# A nanobody interface with a DUF2203 family protein

The starting design is a 118-residue nanobody whose three binding loops rest on a largely helical surface of its target, a DUF2203 family protein. No experiments inform this account: structures and binding outcomes alike are computational predictions.

Target sequence: MPAVDDPSEKLFDKAGADTLLPRLRTLIRSLQEVAASGPAFEGRERLAHAGRSNGSPDAAASVFRAAAEIQAVLEKIAGTGAILRDLATGLCDFPAVREGRPVYLCWRLGEDEVGWWHPRDTGVAGREPL

Starting design: QVQLQESGGGLVQPGGSLRLSCAASGSLFFASIVGWYRQVPGKERELVATIGIDGSTNFADSARGRFTISRGNAKNTVYLQMNNLKPEDTAVYYCWSKIKYLPGGETWGQGTQVTVSS

Residues are numbered sequentially along each chain, without an antibody scheme. In the binder's CDR1, L28 touches target A35, while F30 and A31 cover the helix from target V63 to I70. In CDR2, I53 and D54 meet target F64. In CDR3, Y101 and L102 lie against target L74, and L102 and P103 reach the target strand at L84 and I83. Each variant is compared with the reference, the best design up to that point.

## CDR3, CDR1 and CDR2 along the target helix

The first variant, K100P, replaces a CDR3 lysine that only grazes target Q71 and L74. Following this change, predicted binding is reduced, and the starting design remains the reference. The variant cannot be placed reliably on the target. Such faint contacts hardly explain the loss; proline may instead restrict the backbone in a way that disturbs the loop.

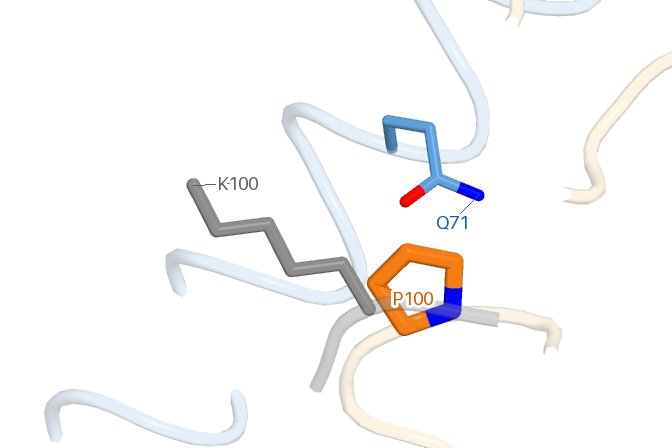
K100P beside target Q71, with the old side chain gray, the new one orange and target residues blue. In every panel, a dashed line is a polar contact in that particular model; the discussion ignores those that don't recur across predictions.

F30Q puts an amide in place of the ring that lies against target V63, A66, A67 and I70. When it is introduced, the computed verdict is severe impairment, and no dependable binding arrangement emerges. These target side chains are all nonpolar, so glutamine probably offers too little hydrophobic surface and finds no partners for its polar end.

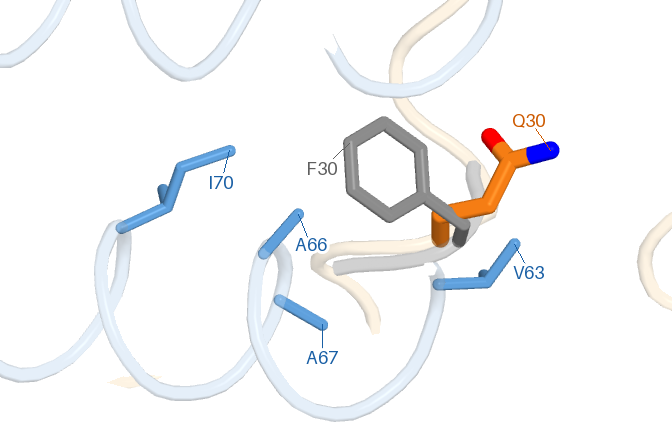
F30Q, with the variant laid onto the earlier design's pose, near target V63, A66, A67 and I70.

In CDR2, I53Q changes a residue touching target F64, A67 and Q71. With this change made, the reference is predicted to be the better binder. Q53 keeps only the A67 contact, although binder L28 now reaches target I70. A branched hydrocarbon appears to suit the space beside target F64 better than a flexible amide.

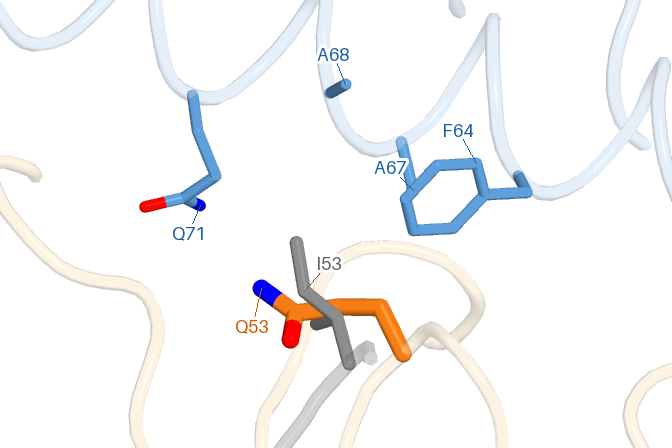
I53Q with target F64, A67, A68 and Q71.

## Between the helix and the strand

P103F enlarges the CDR3 residue that rests on target I83. With phenylalanine swapped in, the nanobody is expected to bind much like the reference, and the change is not kept. F103 retains I83 and adds target R85, while binder F30 gains target P39. Additional contacts do not necessarily improve a prediction.

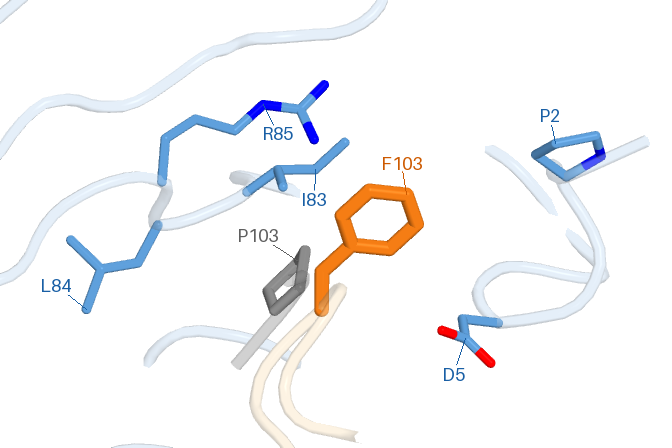
P103F with target P2, D5, I83, L84 and R85.

A31L alters a small CDR1 residue that sits against target A67 and I70 and makes a backbone hydrogen bond to Q71. The modelled outcome, relative to the reference, is a large loss. The variant has no well-defined position on the target. A plausible reading is that the loop approaches the helix closely enough to admit a methyl group but not a leucine.

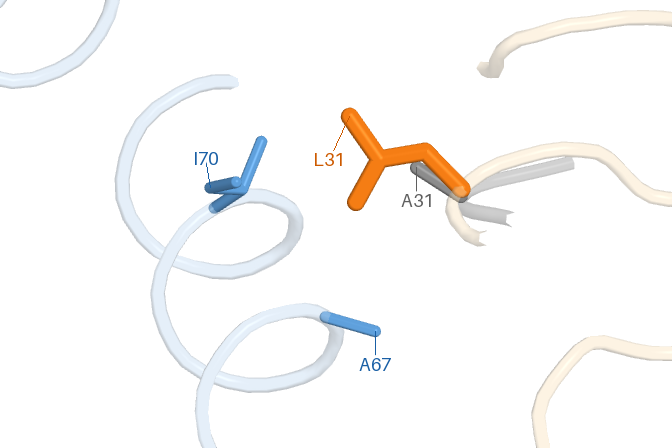
A31L with target A67 and I70.

G104D gives a side chain to a CDR3 position that has no persistent target contact. Carrying it, the nanobody is predicted to bind better, and this variant becomes the reference. D104 forms a salt bridge with target R85; elsewhere, binder L28 gains target I70 and binder I53 loses target Q71. The benefit most likely comes from pairing a carboxylate with the strand's positively charged arginine.

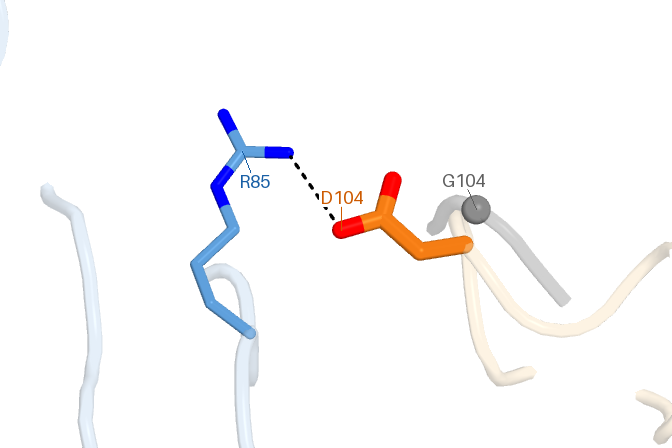
G104D with target R85.

## Either end of the helical patch

Y101K replaces a CDR3 tyrosine that, in the new reference, lies against target Q71, L74 and E75. Following the change, computed binding is sharply reduced. K101 still touches L74 and E75, but it leaves Q71, and the backbone hydrogen bond from binder A31 to that residue also disappears. A positive charge near E75 seems a poor exchange for the ring's broad surface.

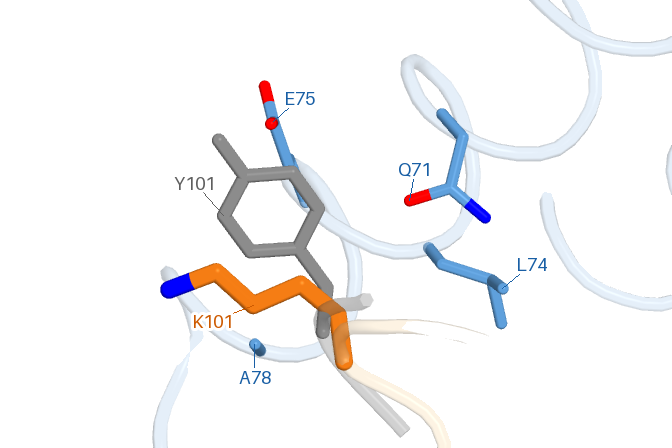
Y101K with target Q71, L74, E75 and A78.

Y101R exchanges the same tyrosine, spanning target Q71 to E75, for arginine. Once it is introduced, the predicted verdict is strong impairment. R101 touches target L74, E75 and A78 and forms a salt bridge with E75. However, binder L28 loses target I70, binder L102 loses target L74, and the bridge from binder D104 to target R85 breaks. The new charge pair apparently comes at the expense of the wider fit.

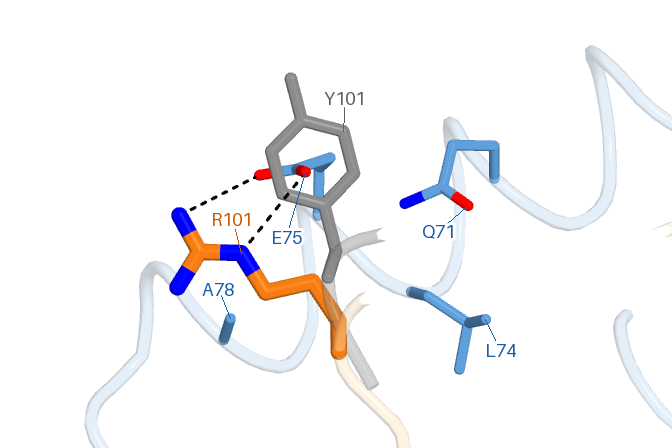
Y101R with target Q71, L74, E75 and A78.

At the other end of the patch, D54L makes the CDR2 residue beside target F64 hydrophobic. If this change goes ahead, the reference is expected to be by far the better binder. The nanobody shifts, and L54 meets target A67 instead. Binder I53 loses target F64, binder L28 loses target I70, and binder A31 loses its hydrogen bond to target Q71. Leucine may favor a local packing that pulls the other contacts out of register.

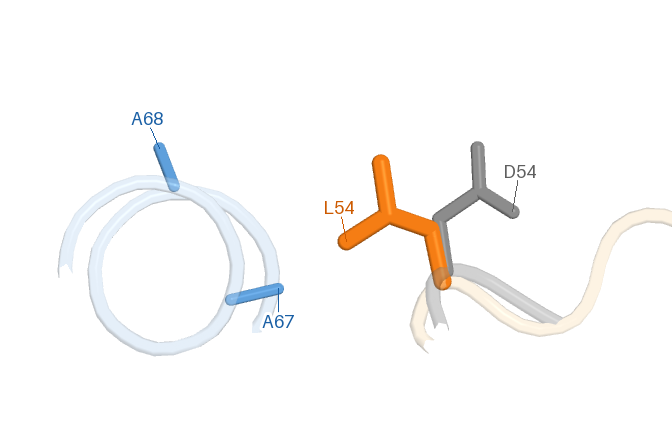
D54L, with the old binder laid onto the new pose, near target A67 and A68.

D54N removes the charge of the aspartate next to target F64 while preserving its size and polarity. With asparagine swapped in, the modelled nanobody binds about as well as the reference, which keeps D54. N54 maintains the F64 contact, although the hydrogen bond from binder A31 to target Q71 is absent. Neither the negative charge nor that bond therefore appears essential.

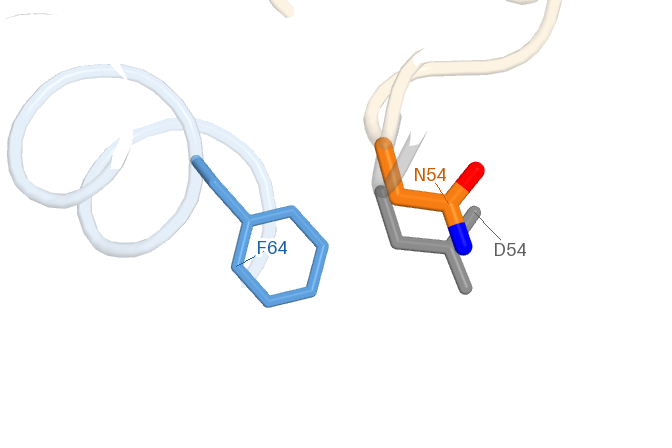
D54N with target F64.

Y101E places an acid where the tyrosine meets target Q71, L74 and E75. Against the reference, the predicted outcome is a heavy loss. E101 remains on L74 and E75, bringing its negative charge close to that of E75. Repulsion probably contributes, but the positive replacements also fare badly, so removal of the tyrosine may be the common cause.

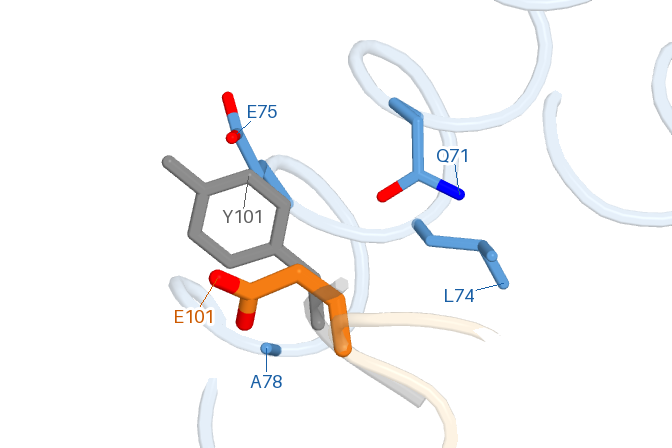
Y101E with target Q71, L74, E75 and A78.

## The strand arginine and the helical face

D104Y substitutes an aromatic residue for the aspartate that pairs with target R85. Carrying it, the nanobody is computed to bind worse than the reference. Y104 lies against R85 and hydrogen-bonds to it, but cannot form a salt bridge. Since aspartate outperforms both glycine and tyrosine here, charge complementarity is the likely advantage.

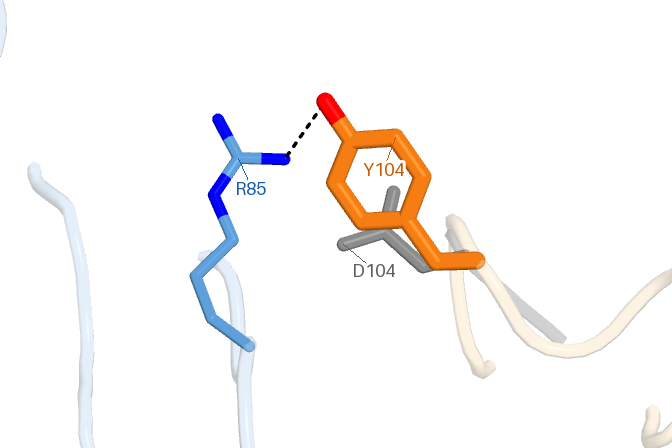
D104Y with target R85.

D54V replaces the aspartate touching target F64 with a compact, branched hydrocarbon. Following this change, predicted binding is greatly reduced. V54 still meets F64, but the nanobody moves: binder F30 leaves target V63 and A66, and binder A31 leaves target A67. Together with the leucine and asparagine variants, this suggests that a short polar residue here helps keep the binder seated, despite its aromatic neighbor.

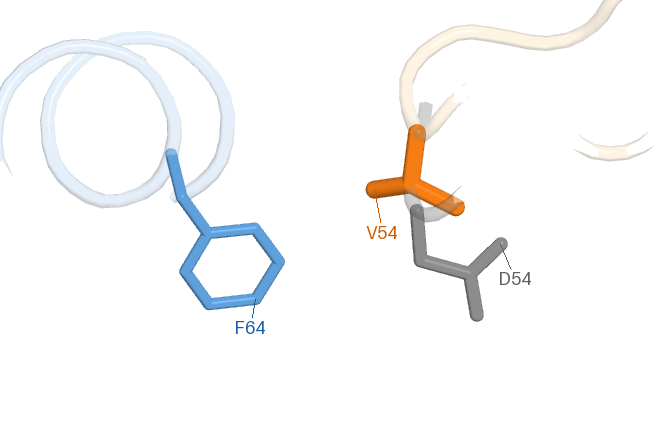
D54V with target F64.

Y101W enlarges the ring that rests on target Q71, L74 and E75. When tryptophan is introduced, the modelled verdict is severe impairment. W101 keeps those contacts and adds target A78, yet the nanobody binds in a different orientation. Aromatic character alone thus seems insufficient, and tyrosine's particular size and shape may be what the original arrangement requires.

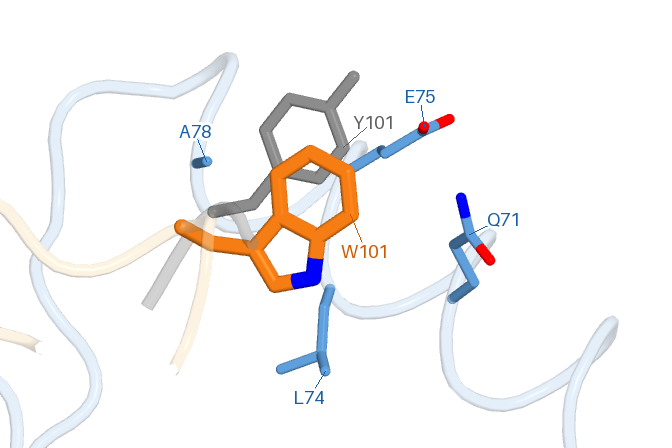
Y101W with target Q71, L74, E75 and A78.

## Around target L87

L28K brings a charge to a CDR1 position that touches target A35, I70 and L87 in the reference. With this change made, the reference is predicted to be much the better binder. No reliable placement is found for the variant. Leucine's partners are all nonpolar, and burying a lysine's charge among them is probably costly.

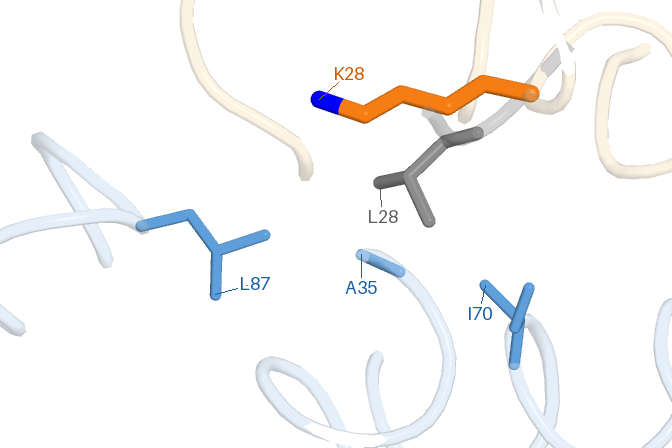
L28K with target A35, I70 and L87.

G105Y adds a large side chain where a CDR3 glycine makes no lasting contact with the target. With tyrosine swapped in, the nanobody ends up a stronger predicted binder and becomes the reference, retaining D104. Y105 hydrogen-bonds to the backbone of target L87, and binder Y101 gains target A78. These additions seem to outweigh the loss of binder L28's contact with target I70 and binder A31's hydrogen bond to target Q71.

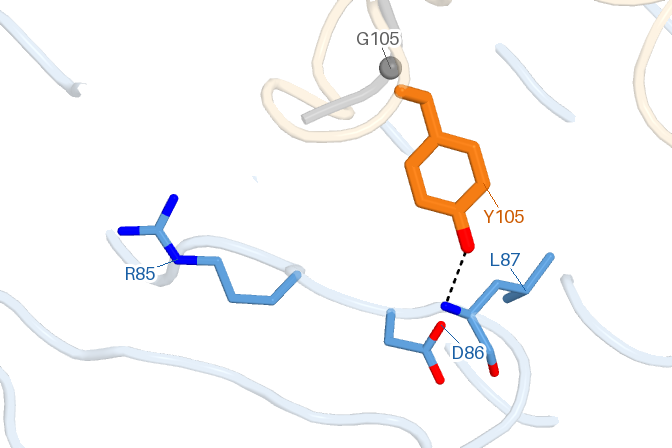
G105Y with target R85, D86 and L87.

Y105H puts a smaller polar ring in place of the tyrosine bonded to the backbone of target L87. The computed outcome against the reference is a loss, so tyrosine stays. H105 merely brushes target R85, although binder I53 regains target Q71 and binder D104 adds packing against R85. Histidine is probably too short to reach the backbone as tyrosine's hydroxyl does.

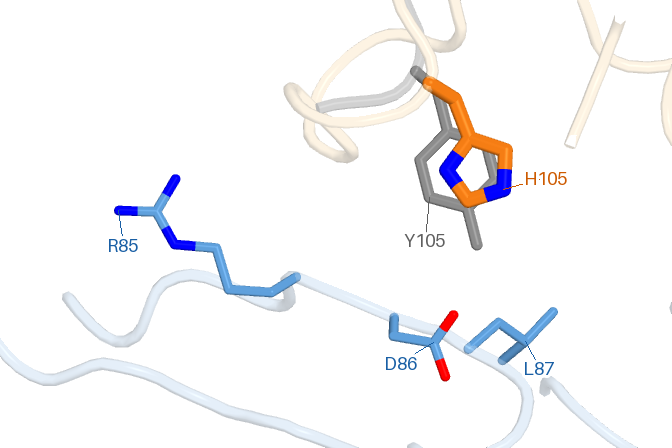
Y105H with target R85, D86 and L87.

## The interface as a whole

The best design carries G104D/G105Y. It is predicted to bind far better than the starting nanobody, and its interface is modelled with confidence.

Final design: QVQLQESGGGLVQPGGSLRLSCAASGSLFFASIVGWYRQVPGKERELVATIGIDGSTNFADSARGRFTISRGNAKNTVYLQMNNLKPEDTAVYYCWSKIKYLPDYETWGQGTQVTVSS

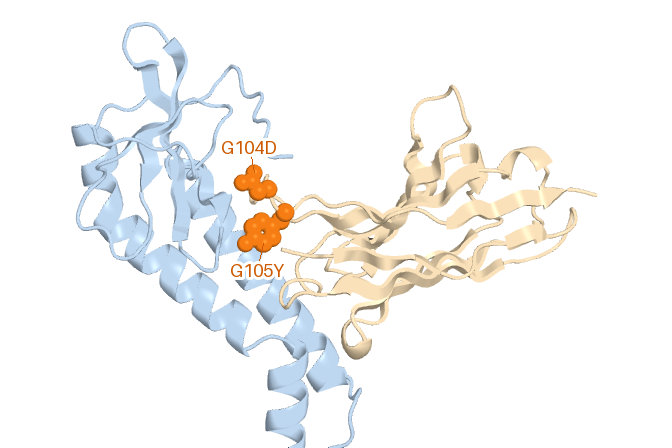
The whole final complex, with the target pale blue, the binder pale orange and the side chains changed by G104D/G105Y as orange spheres.

The predictions favor a hydrophobic CDR1 against the target's nonpolar surface: leucine at binder position 28 beside target A35 and L87, phenylalanine at 30 over target V63 to I70, and a small alanine at 31. In CDR2, they prefer isoleucine to glutamine at 53, and a short polar residue, aspartate or asparagine, at 54 beside target F64.

In CDR3, they favor tyrosine at 101 against target L74 and E75, aspartate at 104 to pair with target R85, and tyrosine at 105 to reach the backbone of target L87. Binder L102 spans target L74 and L84, though no alternative is tested there, and position 103 accepts proline or phenylalanine.

The same predictions argue against a polar or charged side chain at binder position 28 or 30, added bulk at 31, a hydrophobic residue at 54, proline at 100, and either a charge or a larger ring at 101. What they reward on this target is preserving the fit along the helix while giving previously unengaged CDR3 positions polar partners at the strand and its adjoining loop.